# Fitting an antibody to a phage tail assembly protein

A helical surface that mixes hydrophobic and charged side chains poses a chemical problem: a binder must cover the greasy groups without stripping water from charges it cannot pair. The target here, a phage tail assembly protein from Klebsiella pneumoniae, presented such a surface to an antibody Fv. Every structure and binding outcome below was computed, not measured.

Target sequence: MTESKTIPGNTAEIKLDFPFTTLGGVEISTVTMRSPTVRDRLINLKSNKPESDATLDLIANLCGLEASDLMNMEVSDYFLLEKQFNVFLLPLAKRAKVK

Starting design: VH: QVQLKQSGPGLVQPSQSLSITCTVSGFLINLYNIHWVRQSPGKGLEWLGVIEFYGDTEYNTPFTSRLSINKDNSKSQVFFKMNSLQSNDTAIYYCARGRLIQPGALLYWGQGTLVTVSA VL: DILLTQSPVILSVSPGERVSFSCRASQSVFGELHWYQQRTNGSPRLLIKYEKTLMSGIPSRFSGSGSGTDFTLSINSVESEDIADYYCQQSFSYPLTFGAGTKLELK

Here is the predicted structure of the unmutated complex.
Amino acid sequence: MTESKTIPGNTAEIKLDFPFTTLGGVEISTVTMRSPTVRDRLINLKSNKPESDATLDLIANLCGLEASDLMNMEVSDYFLLEKQFNVFLLPLAKRAKVK
Amino acid sequence: QVQLKQSGPGLVQPSQSLSITCTVSGFLINLYNIHWVRQSPGKGLEWLGVIEFYGDTEYNTPFTSRLSINKDNSKSQVFFKMNSLQSNDTAIYYCARGRLIQPGALLYWGQGTLVTVSA
Amino acid sequence: DILLTQSPVILSVSPGERVSFSCRASQSVFGELHWYQQRTNGSPRLLIKYEKTLMSGIPSRFSGSGSGTDFTLSINSVESEDIADYYCQQSFSYPLTFGAGTKLELK
Repeated sequence: MTESKTIPGNTAEIKLDFPFTTLGGVEISTVTMRSPTVRDRLINLKSNKPESDATLDLIANLCGLEASDLMNMEVSDYFLLEKQFNVFLLPLAKRAKVK
Repeated sequence: QVQLKQSGPGLVQPSQSLSITCTVSGFLINLYNIHWVRQSPGKGLEWLGVIEFYGDTEYNTPFTSRLSINKDNSKSQVFFKMNSLQSNDTAIYYCARGRLIQPGALLYWGQGTLVTVSA
Repeated sequence: DILLTQSPVILSVSPGERVSFSCRASQSVFGELHWYQQRTNGSPRLLIKYEKTLMSGIPSRFSGSGSGTDFTLSINSVESEDIADYYCQQSFSYPLTFGAGTKLELK
């Protein structure tokens, strides 16, 4: 792989400990997450779905996946995605504080 | 399945310290902010402070000199300590977790700890 | 600090009546306005987030409206289980602040 790196600002790559297969048959070992836009945030803020479902929809959309694809992930890998989402909400200057 | 369970005795003598432990399940505290709010007859619901997922704290100005919030991510515990209690600190104290995308909207609350400061 | 002023202090109604709870902010809160219900001996329960979006499991008789600085919670037909205190809260800036609450009671 020629490009496995942290991309400042716009996207991040999250390497999984436990690769999984999407419903469309694609094997995923690295998830690329885009930074949320104001539109992404507003869609979630205005959702009246159960909180866990709305969160899963948001994370899946930022990763270019379906919520159903994420349902089969190991939980520890899914938490890496939630962690990266939280990093994107921080000002750039504070992102280095997150471990 | 998200739960916040609070510990701590309710009776405190004047000038003593209050300690409450908020033990959580169903989420990791290194991913979510934990807020502390108290409720008293005189002041209603009053935000005391927050420990953010990455460890920084913010305290409401009147409490900055006597409030300390700490956590242990591995034990899923948040520790609330307030010094120099007086009778007007009698209140129900809550820990609460915000939503992921809107951390100041307080979705999950502990059961509350009634704290009575005897005169 | 952003002050939230709730009125009235008490609403006394009969079952089936429509009621409205007012919350006014001292400055714009840019959608970061939430409503909570608190029954006797209970913890606050988030009813409405982001001005008007009902949380999952909240009955449709509840609704939120308003924008900017003036916000309203409404119950279109009060039921006995709705007897509680109602609070607005802003999360636009620290410190987070709550209104003083409105008590809903039956006549």

Numbering is sequential along each chain and follows no antibody scheme. Binder residues are labelled heavy or light, and all others belong to the target. Each mutant was made from, and compared with, the parent sequence, meaning the best design up to that point.

## Light CDR2 and heavy CDR1

The first substitution was light tyrosine 50 to isoleucine, removing a ring that lay against Leu42, Leu45 and Lys46. Afterwards, the binder was predicted to hold the target more loosely than the parent sequence did. Isoleucine reached only Leu45, and neighbouring light Lys49 lost hydrogen bonds to the backbone of Asn44 and Leu45. The broad ring probably covered this helix better than a compact, branched side chain could.

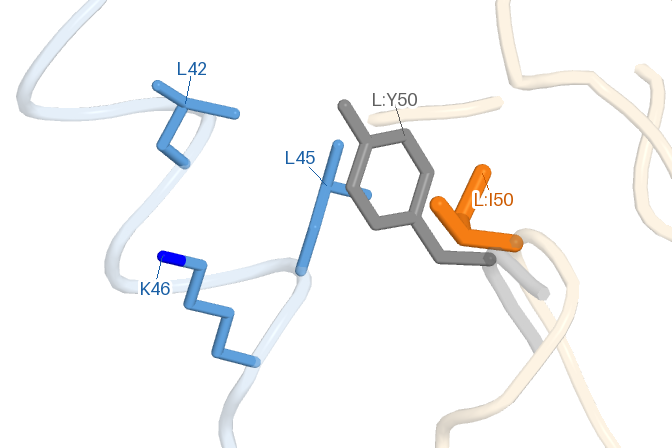
Light tyrosine 50 (gray) to isoleucine (orange), with target Leu42, Leu45 and Lys46 in blue. Only one of the repeated predictions is pictured each time, with dashes for its possible hydrogen bonds; some don't hold up in repeat predictions, and the text doesn't count them.

Heavy leucine 31 to isoleucine altered a residue that touched Phe79 and Lys83 and hydrogen-bonded to Asn86 through its backbone. Predicted affinity went up, and this mutant became the parent sequence. Isoleucine kept those contacts and added Glu82, suggesting that branching nearer the backbone suited the helix surface.

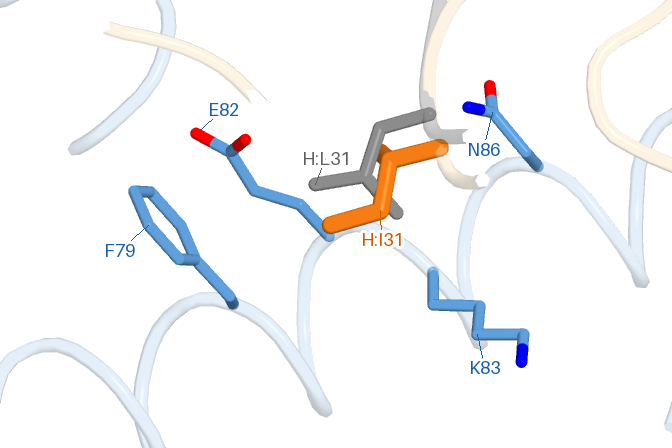
Heavy leucine 31 to isoleucine, beside target Phe79, Glu82, Lys83 and Asn86.

Heavy tyrosine 32 to histidine replaced a hydrogen-bond partner of Glu82. In silico, affinity declined sharply relative to the parent sequence. Histidine only grazed Glu82, and although contacts formed elsewhere, heavy Leu100 left Phe85 and light Glu32 lost its salt bridge to Arg41. The shorter side chain probably could not reach as far as the tyrosine hydroxyl had.

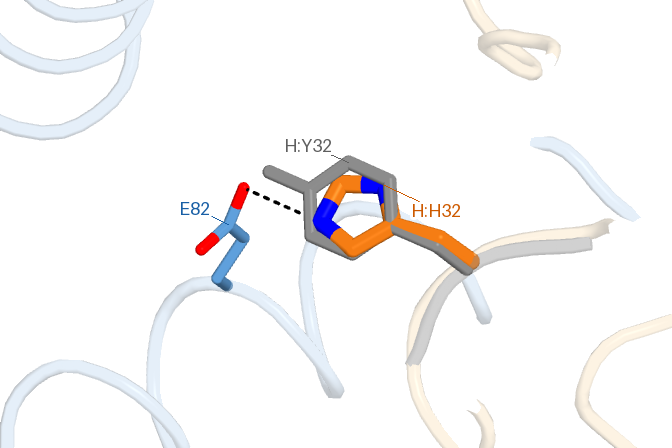
Heavy tyrosine 32 to histidine, beside target Glu82.

## Heavy CDR2, CDR3 and the surrounding loops

The next mutant combined heavy phenylalanine 53 to tryptophan, heavy leucine 100 to phenylalanine, heavy isoleucine 101 to glycine and light lysine 52 to aspartate. Heavy Phe53 had touched Asn86, Leu90 and Val98; heavy Leu100, Phe85; and heavy Ile101, Arg41, Asn44, Leu58 and Phe85. Light Lys52 had no stable partner. This form was predicted to grip the target more tightly and became the parent sequence.

Heavy Trp53 added Lys83 and Val87, while light Asp52 paired with Lys46. Heavy Phe100 spread across Thr55, Ile59, Glu82 and Phe85, its backbone hydrogen-bonding to Glu51. Heavy Gly101 made little contact but may have left room for that ring. Heavy Arg97 and heavy Asp56 gained salt bridges to Glu51 and Lys94 respectively, though heavy Tyr32 lost its bond to Glu82. No substitution could be credited alone.

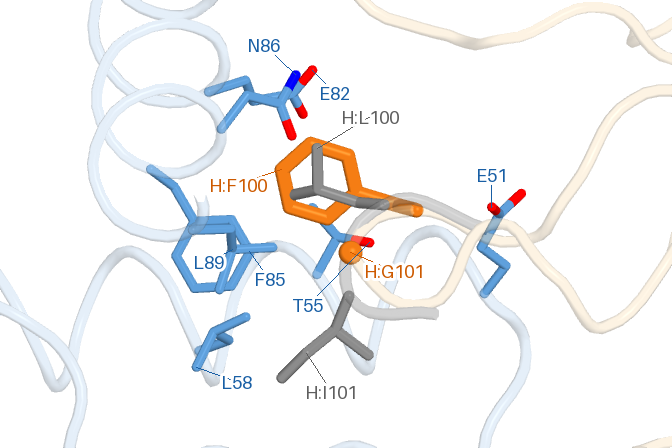
Heavy leucine 100 to phenylalanine and heavy isoleucine 101 to glycine, near target Glu51, Thr55, Leu58, Glu82 and Phe85.

Heavy tryptophan 53 to tyrosine changed the ring covering Lys83, Asn86, Val87, Leu90 and Val98. The modelled binder held on more loosely than the parent sequence. Tyrosine hydrogen-bonded to the Asn86 backbone but rested only against Asn86 and Val98, and heavy Asp56 lost Lys94. The new bond apparently did not repay the loss of tryptophan's wider surface.

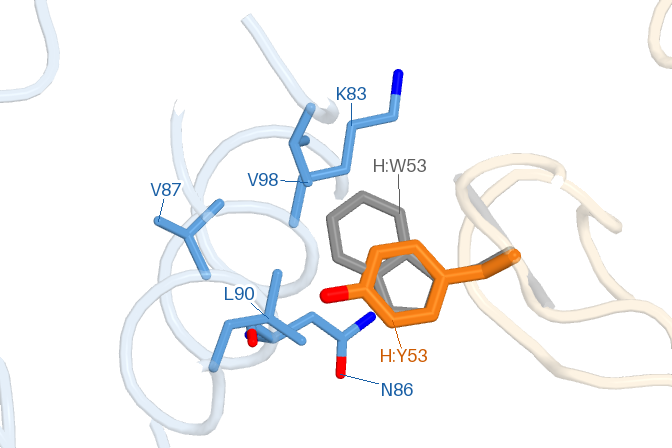
Heavy tryptophan 53 to tyrosine, with target Lys83, Asn86, Val87, Leu90 and Val98.

Heavy isoleucine 31 to lysine came with heavy tyrosine 108 to phenylalanine, light glutamate 51 to isoleucine and light serine 56 to lysine. Heavy Ile31 had met Phe79, Glu82 and Asn86, and light Ser56 had met Pro50; heavy Tyr108 and light Glu51 merely brushed target Glu51 and Lys46 respectively. Computed affinity went down steeply. Heavy Lys31 formed a salt bridge with Glu82, but light Lys56 left Pro50 and heavy Phe100 lost Ile59. The new ion pair may not have covered the cost of dehydration and lost packing, although the cause was not isolated.

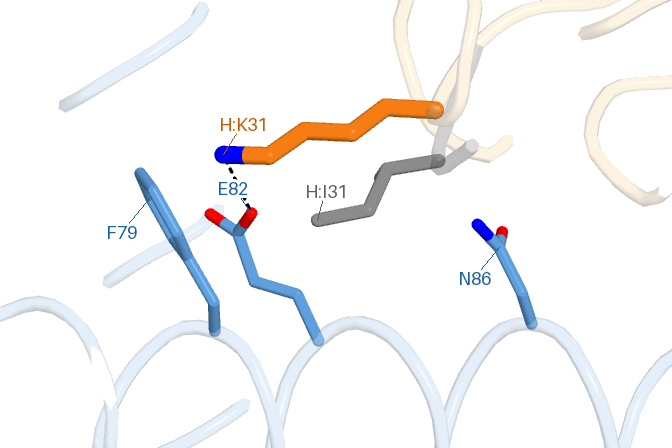
Heavy isoleucine 31 to lysine, with target Phe79, Glu82 and Asn86.

Heavy glycine 98 to aspartate and light leucine 54 to phenylalanine changed residues that only skimmed Glu51 and Asn48 respectively. In silico, affinity improved over the parent sequence, and both substitutions were carried forward. Heavy Asp98 still hardly met Glu51, and light Phe54 had no lasting contact. Light Lys49 settled against Leu45, while light Asp52 lost its salt bridge. These contacts did not explain the gain.

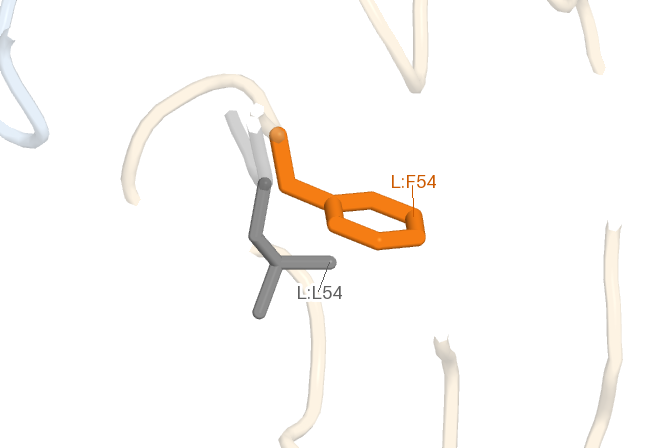
Light leucine 54 to phenylalanine, with no target residue close enough to draw.

Another mutant carried heavy arginine 99 to tyrosine, heavy phenylalanine 100 to leucine, heavy glycine 101 to alanine and heavy tyrosine 108 to phenylalanine. The arginine had hydrogen-bonded to Asn44 and touched Glu51, the phenylalanine had spanned Glu51, Thr55, Ile59, Glu82 and Phe85, and the others made only glancing contact. This form was predicted to grip far less tightly. Heavy Tyr99 lacked the Asn44 bonds, and heavy Leu100 retained only Glu82 and Phe85. These losses probably outweighed the contacts heavy Ala101 made with Arg41 and Phe85.

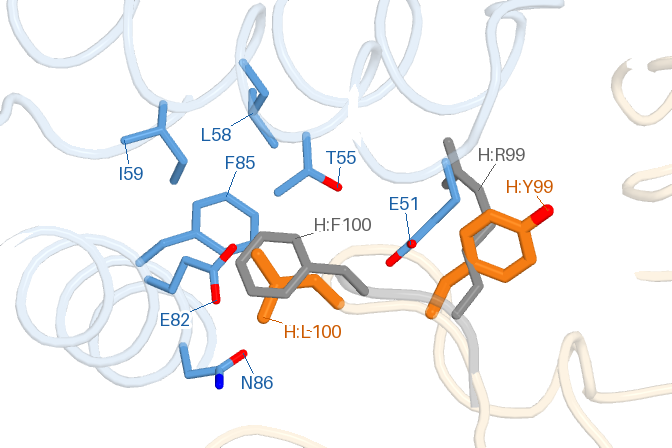
Heavy phenylalanine 100 to leucine and heavy arginine 99 to tyrosine, near target Glu51, Thr55, Ile59, Glu82 and Phe85.

Heavy tryptophan 53 to aspartate and heavy arginine 99 to glutamine replaced the ring over Lys83, Asn86, Val87 and Val98 and a hydrogen-bond donor to Asn44. The binder was then expected to hold on far more loosely than the parent sequence. Heavy Asp53 offered only a hydrogen bond to Asn86, and heavy Gln99 touched Glu51 without bonding to Asn44. Lost hydrophobic cover, lost polar contacts or both could have been responsible.

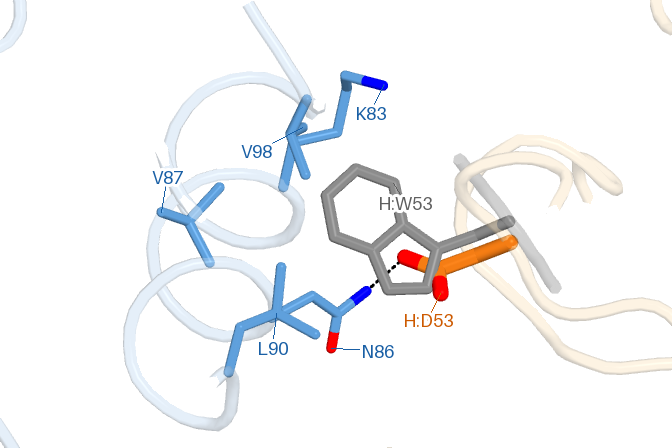
Heavy tryptophan 53 to aspartate, with target Lys83, Asn86, Val87, Leu90 and Val98.

## Around target Pro50 and Lys94

Light phenylalanine 54 to glutamine accompanied light serine 56 to methionine. The phenylalanine had no regular partner, and the serine lay against Pro50. Predicted affinity held steady, so the parent sequence was kept. Methionine preserved the Pro50 contact and glutamine only brushed Asn48, suggesting a tolerant edge of the interface.

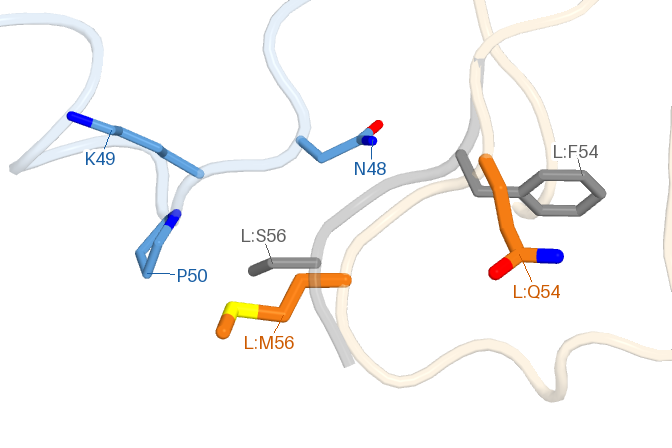
Light serine 56 to methionine and light phenylalanine 54 to glutamine, near target Asn48, Lys49 and Pro50.

Heavy aspartate 56 to glutamate lengthened the acid paired with Lys94. In silico, affinity was on par with the parent sequence, which was retained. The salt bridge persisted, probably because a flexible lysine could accommodate either length.

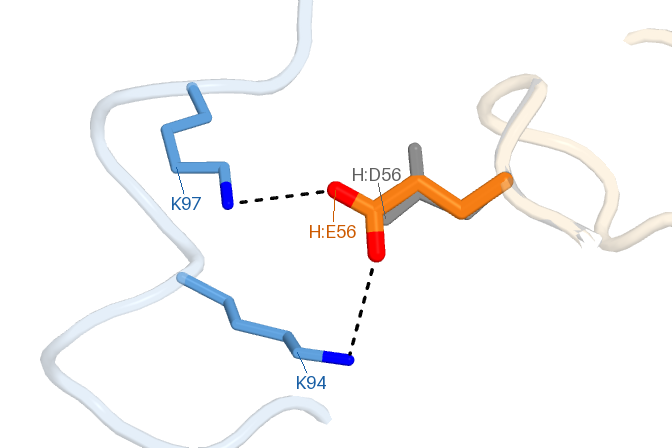
Heavy aspartate 56 to glutamate, with target Lys94 and Lys97.

Light serine 56 to tryptophan put a large ring where a small side chain had met Pro50. This form gripped about as tightly in the prediction and was not carried forward. Tryptophan touched target Asn48 and Lys49 as well as Pro50, but that extra surface may have been too exposed to water to contribute much.

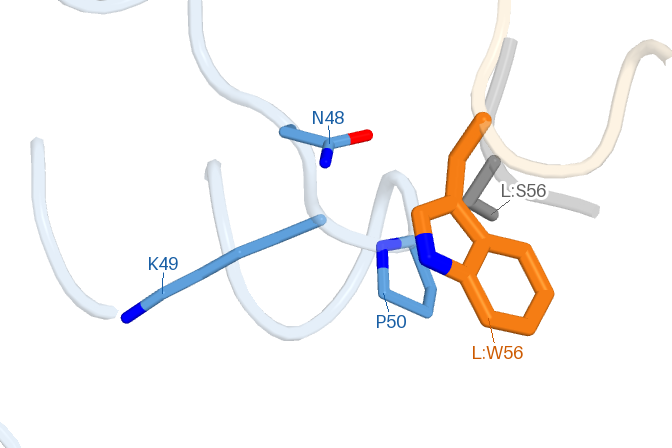
Light serine 56 to tryptophan, beside target Asn48, Lys49 and Pro50.

## Across the heavy-chain loops

Heavy isoleucine 31 to methionine was combined with heavy tyrosine 54 to glutamate, heavy aspartate 98 to glutamate and heavy phenylalanine 100 to leucine. The isoleucine had contacted Phe79, Glu82 and Asn86, and the tyrosine Leu90, Lys94 and Val98. The aspartate had grazed Glu51, while the phenylalanine sat among Thr55, Ile59 and Phe85. Predicted affinity went down markedly. Heavy Met31 preserved the old contacts, but heavy Glu54 traded packing for a salt bridge to Lys94, heavy Leu100 missed Ile59, and heavy Arg99 lost Asn44. Reduced aromatic coverage was one plausible cause.

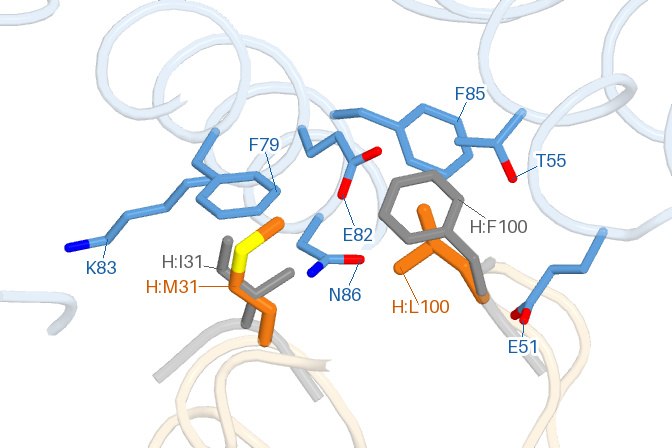
Heavy phenylalanine 100 to leucine and heavy isoleucine 31 to methionine, near target Glu51, Thr55, Phe79, Glu82 and Phe85.

Heavy tyrosine 32 to alanine came with heavy tyrosine 54 to histidine, heavy phenylalanine 100 to isoleucine and heavy tyrosine 108 to glycine. Heavy Tyr54 and heavy Phe100 had the contacts just described, while the other rings brushed Glu51 and, for heavy Tyr32, Glu82. Computed affinity declined greatly relative to the parent sequence. The binder could not be placed reliably on the target, so blaming the loss of aromatic bulk remained conjecture.

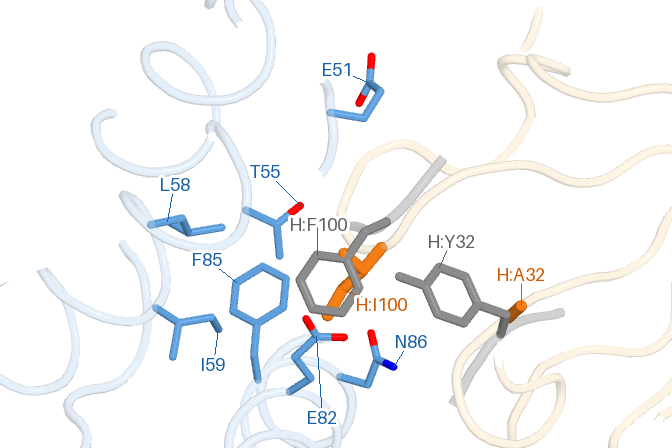
Heavy phenylalanine 100 to isoleucine and heavy tyrosine 32 to alanine, with target Glu51, Thr55, Ile59, Glu82 and Phe85.

Heavy asparagine 30 to isoleucine and heavy arginine 97 to tyrosine replaced, respectively, a faint contact with Lys83 and a salt bridge to Glu51. The modelled form gripped much less tightly. Neither new side chain engaged the target consistently, and heavy Phe100 lost Glu51, although light Lys49 now paired with that acid. The arginine may have helped hold Glu51 against heavy CDR3.

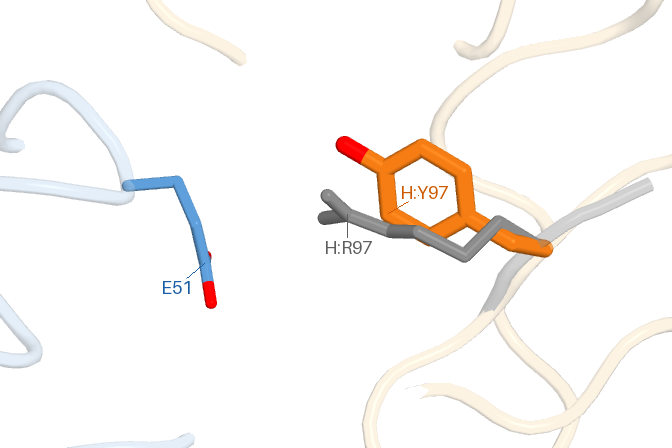
Heavy arginine 97 to tyrosine, beside target Glu51.

## The whole interface

The best design was the mutant that introduced heavy Asp98 and light Phe54. It inherited heavy Ile31, heavy Trp53, heavy Phe100, heavy Gly101 and light Asp52. Its interface was modelled with confidence, and its predicted binding was far better than the starting design's.

Final design: VH: QVQLKQSGPGLVQPSQSLSITCTVSGFLINIYNIHWVRQSPGKGLEWLGVIEWYGDTEYNTPFTSRLSINKDNSKSQVFFKMNSLQSNDTAIYYCARDRFGQPGALLYWGQGTLVTVSA VL: DILLTQSPVILSVSPGERVSFSCRASQSVFGELHWYQQRTNGSPRLLIKYEDTFMSGIPSRFSGSGSGTDFTLSINSVESEDIADYYCQQSFSYPLTFGAGTKLELK

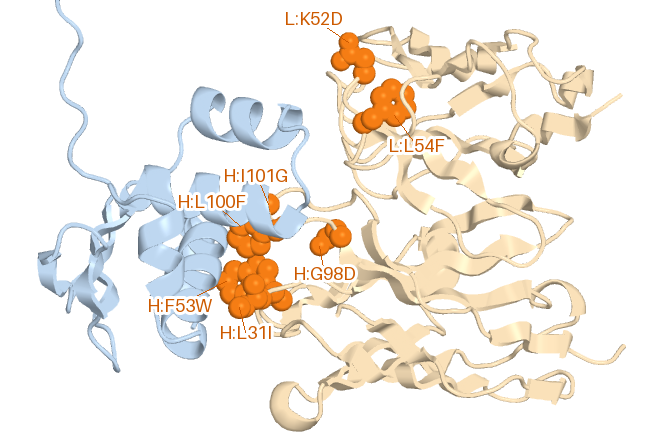
The final complex, with the target pale blue, the binder pale orange and side chains that differ from the start as orange spheres.

The predictions favored broad aromatic side chains over the target's hydrophobic patches: heavy Trp53 by Val87 and Val98, light Tyr50 by Leu42 and Leu45, and, judging from combined substitutions only, heavy Phe100 by Ile59 and Phe85 and heavy Tyr54 by Leu90. They also preferred isoleucine to leucine at heavy 31, and tyrosine to histidine at heavy 32.

The favored polar contacts joined heavy Arg97 to Glu51 and heavy Arg99 to Asn44, though neither arginine was changed alone. Either acid at heavy 56 served Lys94, and light 56 tolerated small or large neutral side chains.

The predictions argued against shrinking the contacting rings, replacing those arginines, or giving up close packing for a new salt bridge or hydrogen bond. Extra bulk at the Pro50 edge brought no predicted benefit.